Scientist: The target is N-formylglutamate amidohydrolase from Methyloceanibacter marginalis: MEAGIAAGKPPVILSVHSFTQAWKGVPRPWSAAVLWDKDPRLPLPLLKALHTIPGAEIGDNVPYSGQLKGDTLYRHATLRGLAHALVEVRQDLILAAEGQAEWGAHLARVLNDVLRAAPGLHRIEHHGSNTGACCGKDHDHG

The starting design is a 65-residue minibinder: GIVLIEIEDLRGKTSTVAIDPDGARPELLDGDDDAPVSVEFDPKTRTATIRFRDIIVRQPFDYLN

Here is the predicted structure of the unmutated complex.
């Protein structure tokens, strides 16, 4: 039940996924990445905060664009004007308990820093989508 | 305000949890006990700690060839 979710301001949506350390023999250098579409409110602060992790190389819409990684929740956030982003962590870094604890702590610190630094996250804003399917028709108003 | 976190484990299973980091007890508001993540809030540092669980299971179709 989502009664507590409906009590206040619009929610912020964060997706957390993982990606393989190599694909078809090509190594992926990033430790983590942010995949996003057009709404910069969560992705840009997330990228900035992730870059503070010592030794981490952070991807920006790599290895995939955020539109290609869409899921139902992500797509619904775009349509509803909710701030959202997808963070991915390279799978070899989180296979063991120590890595899971380390990256859990990294992500928690990053998220907390972002939520404190970007107070406009809980507003409805429509930024469109790189698909162009529904959001680009601005000229048909008089 | 509320942060919805959607998590995909290594098998492709998704779980959604809700947290309220601004609440008096910023803890898991909506999620089950076997979700692939847990959240703990440290009031001294005002941070949430996210831990992945059950992410070791891999699909054999993750090709590296």
């Amino acid at each position: 039940m989502e009664a507590g979710i409906a009590a206040g301001k619009p929610p912020v949506i964060l997706s957390v996924h993982s990606f393989t350390q190599a694909w078809k023999g090509v190594p992926r250098p990033w430790s983590a990445a942010v995949l996003w579409d057009k709404d910069p409110r969560l992705p840009l602060p997330l990228l900035k905060a992730l870059h503070t992790i010592p030794g981490a190389e952070i991807g920006d819409n790599v290895p995939y664009s955020g539109q290609l990684k869409g899921d139902t929740l992500y797509r619904h956030a775009t349509l509803r004007g909710l701030a959202h982003a997808l963070v991915e962590v390279r799978q070899d870094l989180i296979l063991a308990a120590e890595g899971q604890a380390e990256w859990g702590a990294h992500l928690a610190r990053v998220l907390n820093d972002v939520l404190r630094a970007a107070p406009g996250l809980h507003r409805i804003e429509h930024h469109g989508s790189n698909t162009g399917a529904c959001c680009g028709k601005d000229h048909d108003h008089g | 305000g509320i942060v919805l976190i959607e998590i995909e484990d290594l098998r492709g299973k998704t779980s959604t949890v809700a947290i309220d980091p601004d609440g008096a007890r910023p803890e898991l508001l909506d999620g089950d006990d076997d979700a692939p993540v847990s959240v703990e809030f440290d009031p001294k540092t005002r941070t949430a700690t996210i831990r992945f669980r059950d992410i070791i299971v891999r699909q054999p179709f993750d090709y590296l060839n």

Every structure and binding outcome discussed here is a computational prediction, not a measurement.

How would p.Gln59Phe with p.Leu64Pro change the binder's engagement with the target?

Colleague: The pair weakens predicted engagement. Neither Gln59, in the binder's sixth strand, nor its loop residue Leu64 starts with a steady target contact. The variant cannot be placed reliably on the target, so contacts don't explain the loss.

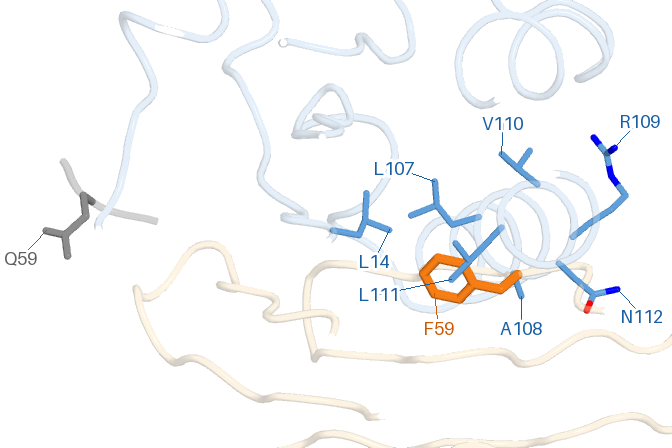
Binder p.Gln59Phe, overlaid on the earlier pose near target Ala108, Leu111 and Asn112, with the old side chain gray, the new one orange and target residues blue. Each close-up shows one of several predicted models, with close polar atoms joined by dashes; the text counts only contacts that most of the models share.

Scientist: Does p.Glu8Gln confer improved recognition of the target?

Colleague: No, predicted recognition worsens. Glu8, in the binder's first strand, pairs its backbone with target Val16, and both hydrogen-bonds to and rests against target His17. Glutamine is similar in size but uncharged, so the carboxylate may matter, though the variant's pose is too uncertain to confirm that.

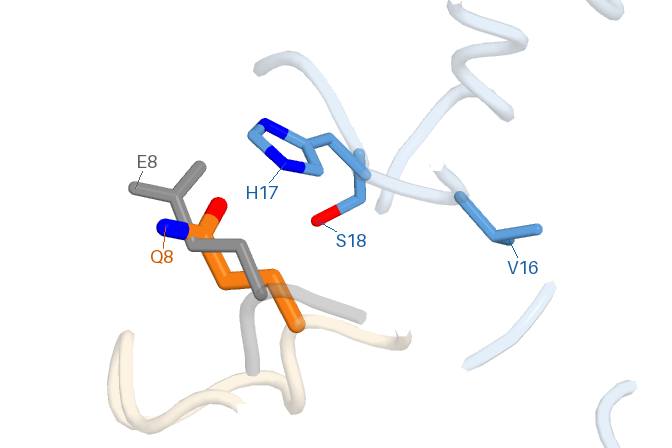
Binder p.Glu8Gln beside target Val16, His17 and Ser18.

Scientist: After p.Ala48Val, p.Phe52Val and p.Ile56Val, how well does this binder bind?

Colleague: Probably less well, by the prediction. Binder Phe52 lies against target Val16 and Leu107, Ile56 grazes target Gln100, and Ala48 has no stable contact. No clear pose emerges for the variant, and no single replacement can be blamed.

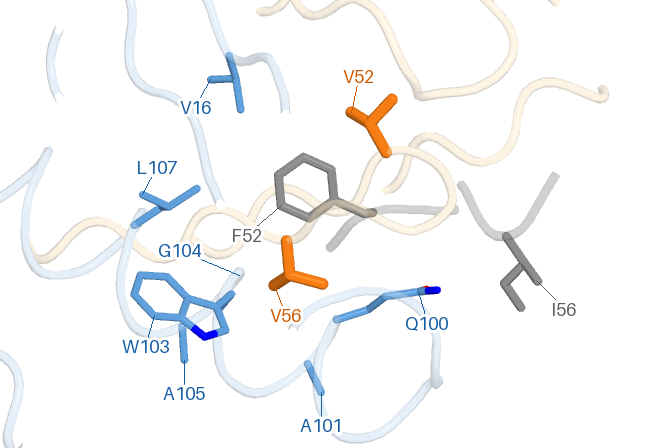
Binder p.Phe52Val and p.Ile56Val, overlaid on the earlier pose near target Val16, Gln100 and Leu107.

Scientist: Does p.Gln59Phe alone favour or disfavour binding?

Colleague: It disfavours predicted binding and leaves the binder's placement uncertain. Gln59 has no steady contact to lose, so the cause is unclear, but phenylalanine is a setback even without the proline at 64.

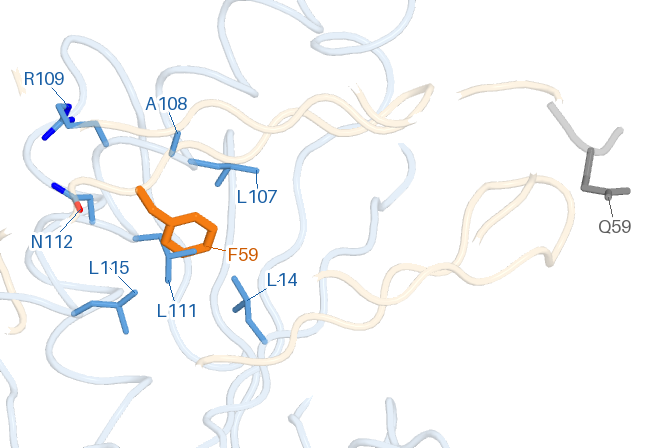
Binder p.Gln59Phe, overlaid on the earlier pose near target Ala108, Leu111 and Leu115.

Scientist: Is binding preserved, improved or reduced following p.Gly1Ser, p.Ile5Phe and p.Thr47Leu?

Colleague: Greatly reduced, in the prediction. All three original binder residues make only glancing contact: Gly1 with target His122, Ile5 with target Leu14, Val16 and Leu111, and Thr47 with target Arg116. A ring at position 5 might crowd that hydrophobic patch, but three simultaneous changes and no dependable pose leave this a guess.

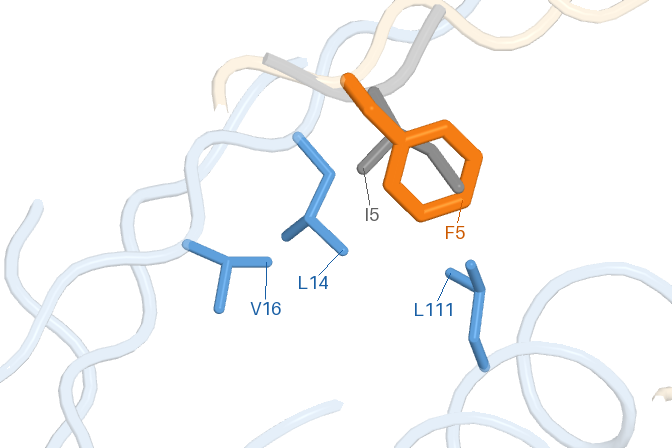
Binder p.Ile5Phe beside target Leu14, Val16 and Leu111.

Scientist: Frankly, is p.Ile7Tyr bad news for binding?

Colleague: Yes, predicted binding suffers badly. Binder Ile7 brushes target Val16 and sits between Glu6 and Glu8, whose backbones pair with the target's strand. The variant has no trustworthy pose. A large phenol ring may fit this junction less well than compact, beta-branched isoleucine.

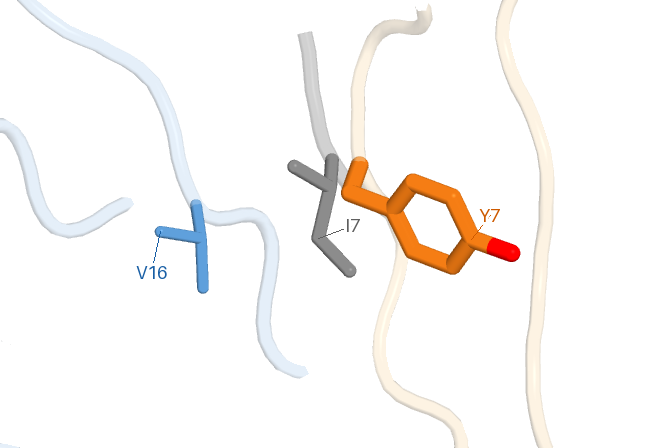
Binder p.Ile7Tyr beside target Val16.

Scientist: Still from the starting design, how would p.Val57Met with p.Phe61Met change engagement?

Colleague: They strengthen predicted engagement, making this the best design so far. The pose shifts, and Met57 in the binder's sixth strand reaches Leu95 on a target helix, where valine had no lasting contact. Binder loop position 61 has no steady contact before or after. Methionine's longer, flexible hydrophobic chain plausibly helps at 57, but the two replacements aren't tested separately.

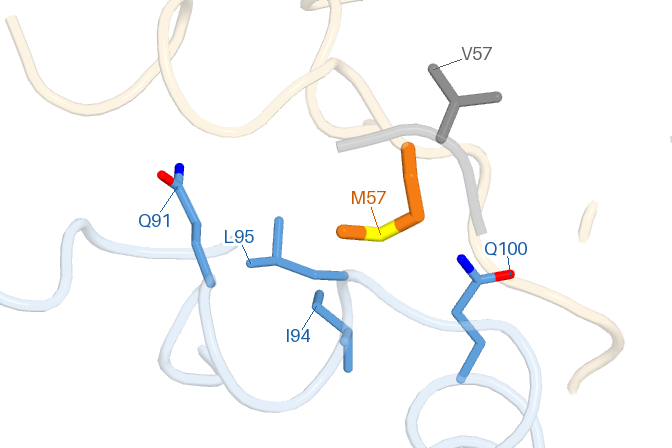
Binder p.Val57Met near target Ile94, Leu95 and Gln100, with the old binder overlaid on the new pose.

Scientist: With both methionines carried forward, does p.Gln59Phe improve recognition?

Colleague: No, modelled recognition worsens sharply. Binder Gln59 still lacks a regular partner on the target, and phenylalanine again leaves the pose unresolved. The contacts offer no explanation.

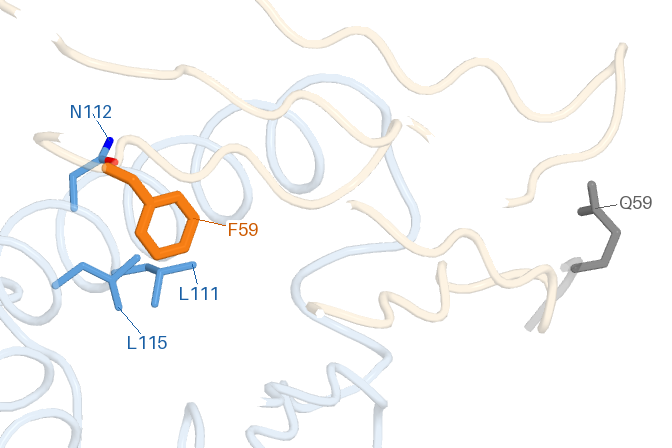
Binder p.Gln59Phe, overlaid on the earlier pose near target Leu111, Asn112 and Leu115.

Scientist: After p.Glu6Tyr, p.Glu8Gln and p.Ile55Met, how well does it bind?

Colleague: It is expected to bind far less well, with no reliable placement. Binder Glu6 pairs its backbone with target Leu14 and Val16, hydrogen-bonds to Ser15 and leans on Leu73, although it sits near the like charge of target Asp71. Any relief from removing that repulsion seems outweighed. The variant also alters binder Glu8, partner of target His17, and Ile55, which skims target Ile94 and Gln100, so the blame can't be divided.

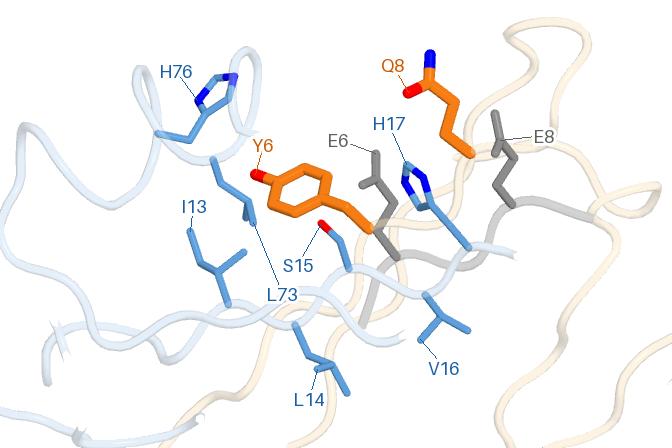
Binder p.Glu6Tyr and p.Glu8Gln beside target Ser15, His17 and Leu73.

Scientist: Do p.Phe52Val, p.Ile55Leu and p.Leu64Pro together favour or disfavour binding?

Colleague: They favour predicted binding, and all three are kept. The pose shifts again. Binder Val52 gives up the ring's contacts with target Val16 and Leu107, while Leu55 settles against target helix residues Trp103, Gly104 and Leu107, where isoleucine only skimmed Ile94 and Gln100. Binder Pro64 meets target Arg116, a contact leucine lacked.

Elsewhere, binder Ile56 gains a backbone hydrogen bond with target Gln100, Met57 reaches target Gly104, and Leu4 reaches target Met1. Binder Glu6 and Leu10 lose their packing against target Leu73 and Ile94, respectively. Glycine leaves room on a helix surface, which may let leucine and methionine lie close. Both p.Phe52Val and p.Leu64Pro also occur in losing variants, so the surrounding changes appear to matter.

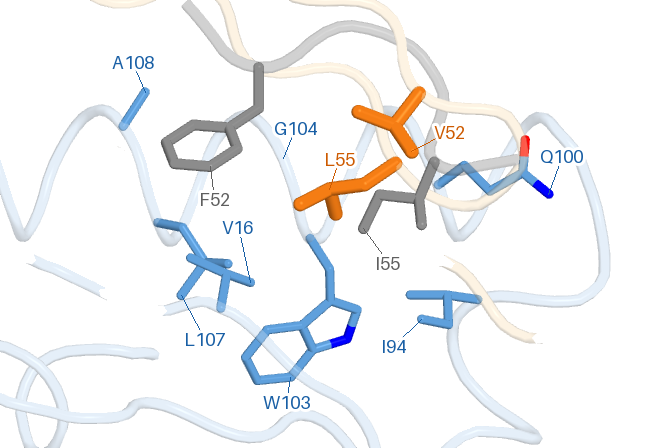
Binder p.Ile55Leu and p.Phe52Val beside target Val16, Trp103, Gly104 and Leu107.

Scientist: Is binding preserved, improved or reduced following p.Val37Ala?

Colleague: Improved, as computed, and this becomes the best design so far. Neither side chain at this binder loop position steadily touches the target. Binder Glu6 trades packing on target Ser15 for Leu73, Arg53 loses a backbone hydrogen bond to target Gln100, and Leu55 loses target Leu107. These changes don't explain the gain, which may be indirect.

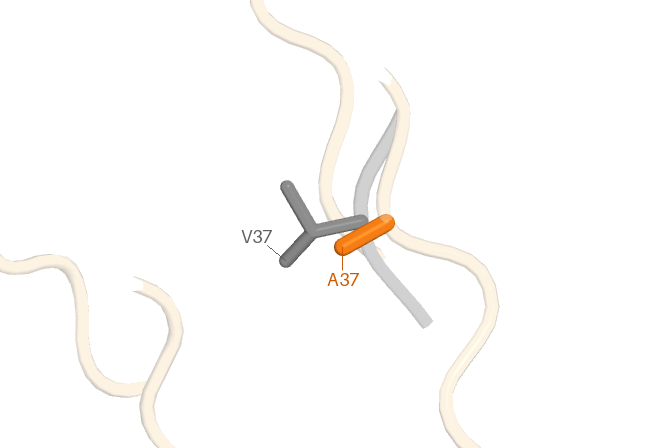
Binder p.Val37Ala, with no target residue close enough to be drawn.

Scientist: Do p.Leu4Val and p.Pro64Tyr spell trouble for binding?

Colleague: Yes, predicted binding falls steeply. Binder Val4 keeps the backbone bonds to target Val12 and Leu14 and the contact with Ile13, but loses leucine's reach to Pro11. Tyr64 only grazes target Arg116, where proline sat against it. Binder Gln59 and Asp62 also lose hydrogen bonds to target Ala108 and Arg116, and Pro60 leaves target Asn112. Both ends of the binder seem to loosen, and either replacement could be responsible.

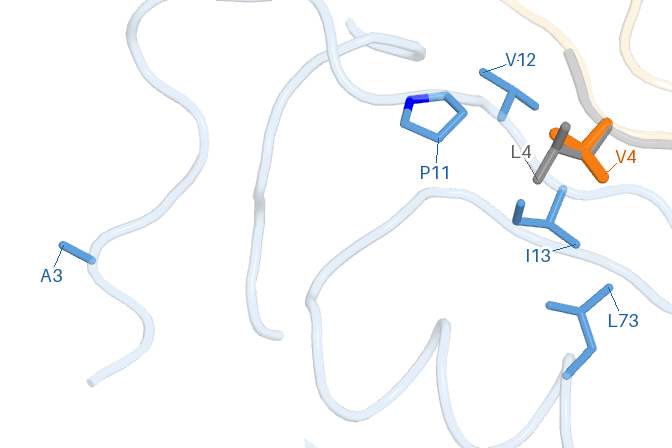
Binder p.Leu4Val beside target Pro11, Val12 and Ile13.

Scientist: How would p.Ile7Leu with p.Arg58Pro change engagement?

Colleague: They greatly weaken modelled engagement, leaving no convincing pose. Binder Ile7 now rests against target Val16, while Arg58 just brushes target Ala108. Leucine moves the side-chain branch outward and proline removes a backbone NH, so either could unsettle its strand.

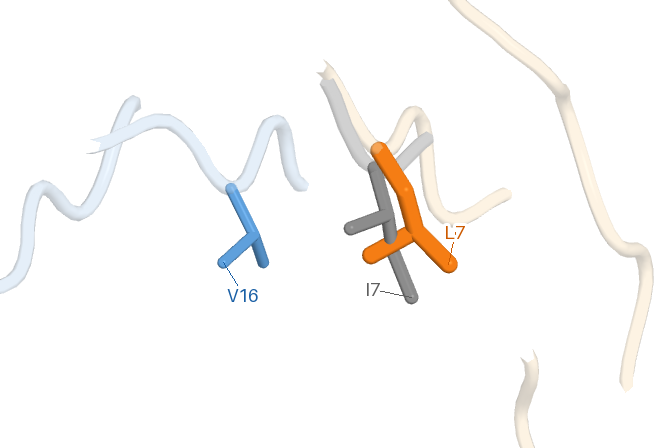
Binder p.Ile7Leu beside target Val16.

Scientist: Do p.Ile2Glu, p.Ile5Val and p.Asp62Met confer improved recognition?

Colleague: No, predicted recognition is far worse. Binder Glu2 keeps the backbone bond to target Val12 but loses isoleucine's hydrophobic contact with Pro11. Val5 only skims target Leu14, Val16 and Leu111, whereas Ile5 packed against Leu111. Neutral Met62 loses both the salt bridge and the backbone hydrogen bond with target Arg116. Binder Ile56 and Met57 also lose helix contacts, though Glu6 regains packing on target Ser15. Each replacement removes something plausibly useful.

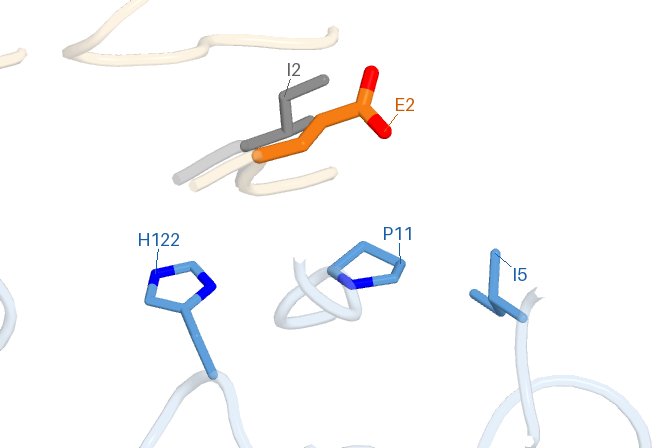
Binder p.Ile2Glu beside target Ile5, Pro11 and His122.

Scientist: After p.Gln59Asn, how well does this binder bind?

Colleague: Probably much less well, according to the prediction. In the best design so far, Gln59 hydrogen-bonds to the backbone of target Ala108 and lies against Ala108 and Leu111. Asparagine holds none of these contacts, perhaps because it is one methylene too short. The pose shifts, binder Leu55 leaves target Trp103 and Gly104, and Ile56 loses its bond with target Gln100.

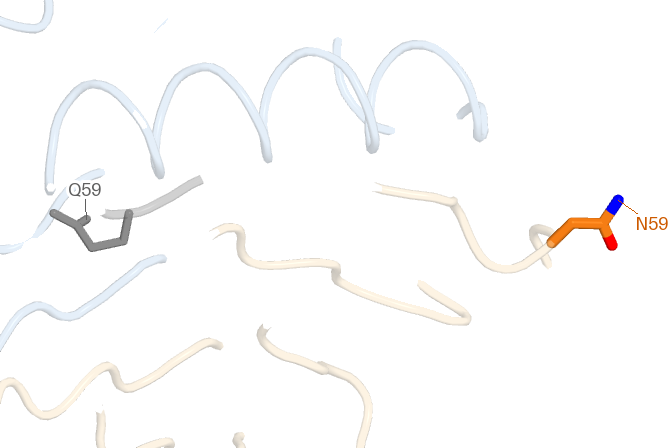
Binder p.Gln59Asn, with the old binder overlaid on the new pose and no target residue close enough to be drawn.

Scientist: Does p.Ile7Leu by itself favour or disfavour binding?

Colleague: It strongly disfavours computed binding. Leucine contacts target Val16 as isoleucine does, and binder Glu6 even gains packing on target Ser15, so contacts don't account for the drop. Since tyrosine also fares badly here, isoleucine's beta-branched shape may be what suits this strand.

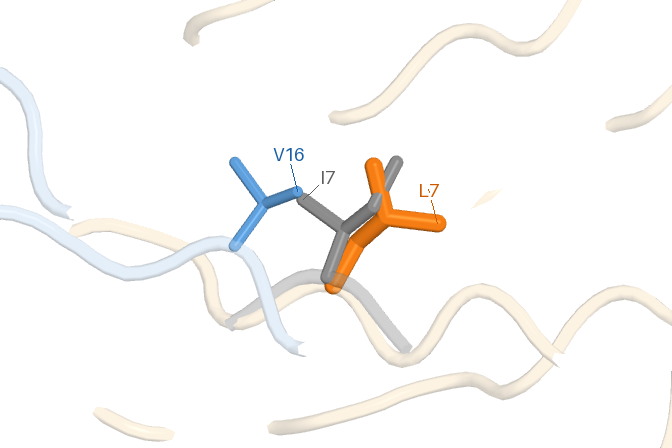
Binder p.Ile7Leu next to target Val16.

Scientist: Is binding preserved, improved or reduced following p.Arg58Pro and p.Gln59Phe?

Colleague: Reduced, in the model. Binder Pro58 sits against target Ala105, where arginine only brushed Ala108. Phe59 spreads over target Ala108, Leu111, Asn112 and Leu115, and binder Pro60 gains a backbone hydrogen bond to Asn112. But the ring cannot make glutamine's hydrogen bond to the Ala108 backbone. That loss, or strain from proline in a strand, may outweigh the wider contact.

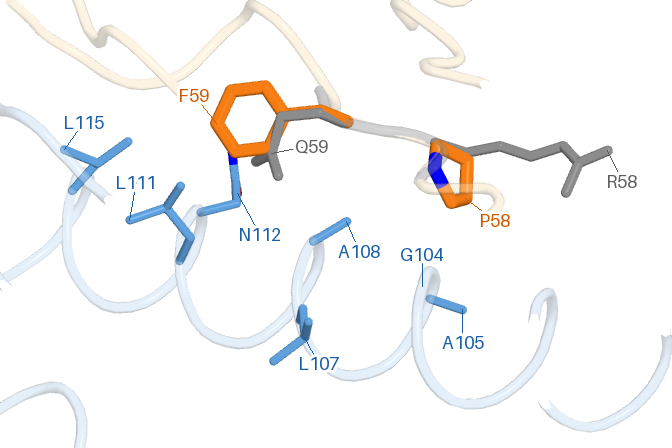
Binder p.Gln59Phe and p.Arg58Pro beside target Ala105, Ala108, Leu111, Asn112 and Leu115.

Scientist: Plainly put, are p.Leu4Thr and p.Ile5Met bad news for binding?

Colleague: Yes, predicted binding suffers heavily. Binder Thr4, like valine, keeps the backbone pairing and target Ile13 but loses Pro11. Met5 lies against target Leu14 instead of Leu111, and binder Leu10 regains target Ile94. The repeated loss of Pro11 suggests that leucine's length matters, although position 4 is never changed alone.

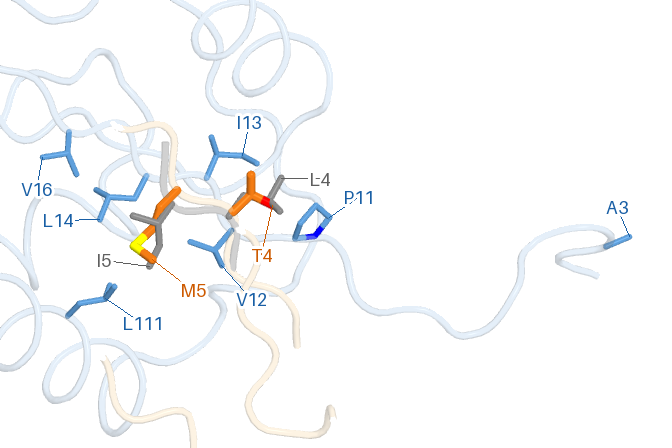
Binder p.Leu4Thr and p.Ile5Met beside target Pro11, Ile13, Leu14 and Leu111.

Scientist: How would p.Ile5Tyr change engagement?

Colleague: It weakens predicted engagement by a wide margin. Tyrosine keeps target Leu111 and adds Leu14, and binder Glu6 gains packing on target Ser15. However, binder Gln59 loses target Leu111, and Ile56 and Asp62 lose their backbone hydrogen bonds to target Gln100 and Arg116. The bulky ring may wedge the sixth strand and the following loop away from the target helix.

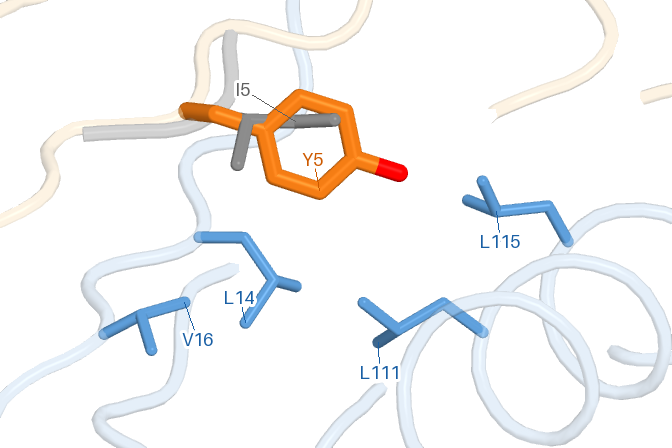
Binder p.Ile5Tyr beside target Leu14, Val16, Leu111 and Leu115.

Scientist: Which design is best overall?

Colleague: The one carrying p.Val37Ala, p.Phe52Val, p.Ile55Leu, p.Val57Met, p.Phe61Met and p.Leu64Pro. It is predicted to bind far better than the start, with a confidently modelled interface. Its sequence is: GIVLIEIEDLRGKTSTVAIDPDGARPELLDGDDDAPASVEFDPKTRTATIRVRDLIMRQPMDYPN

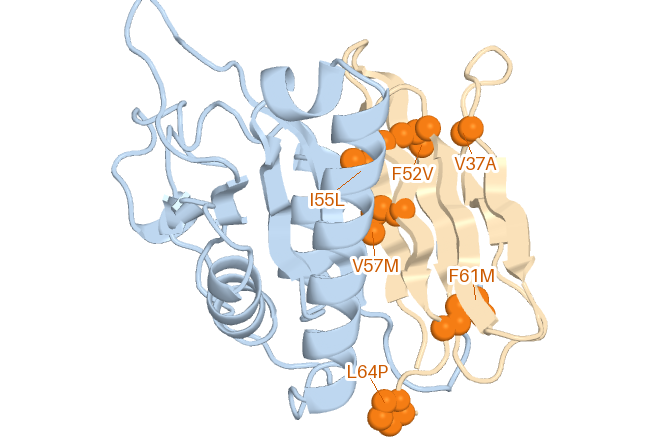
The whole final complex, with the target pale blue, the binder pale orange and side chains that differ from the start as orange spheres.

Scientist: So what does this target want from a binder?

Colleague: The predictions favour two adjoining contact regions. In one, binder residues 2 to 8 pair their backbone with target Val12, Leu14 and Val16. Aliphatic side chains suit this stretch: Ile2 and Leu4 on target Pro11, Val3 on target Leu115, Ile5 on target Leu111 and Ile7 on target Val16. Glutamates at 6 and 8 meet the polar target residues Ser15 and His17.

In the other, the binder's sixth strand and tail follow the target helix from Gln100 to Arg116. Here the predictions favour hydrophobic Leu55 and Met57 around target Gly104, a backbone bond from Ile56 to target Gln100, and glutamine at 59 to reach the backbone of target Ala108. Acidic Asp62 and compact Pro64 engage target Arg116. Away from the interface, alanine is preferred to valine at binder position 37.

The clearest things to avoid are tyrosine at 5, leucine or tyrosine at 7, glutamine at 8, and phenylalanine or asparagine at 59, since each lowers predicted binding alone. Charge at 2, shorter side chains at 4, proline at 58 and loss of the acid at 6 or 62 are suspect only from combined replacements. Extra bulk that adds contacts but costs hydrogen bonds to the helix is predicted to be a poor trade.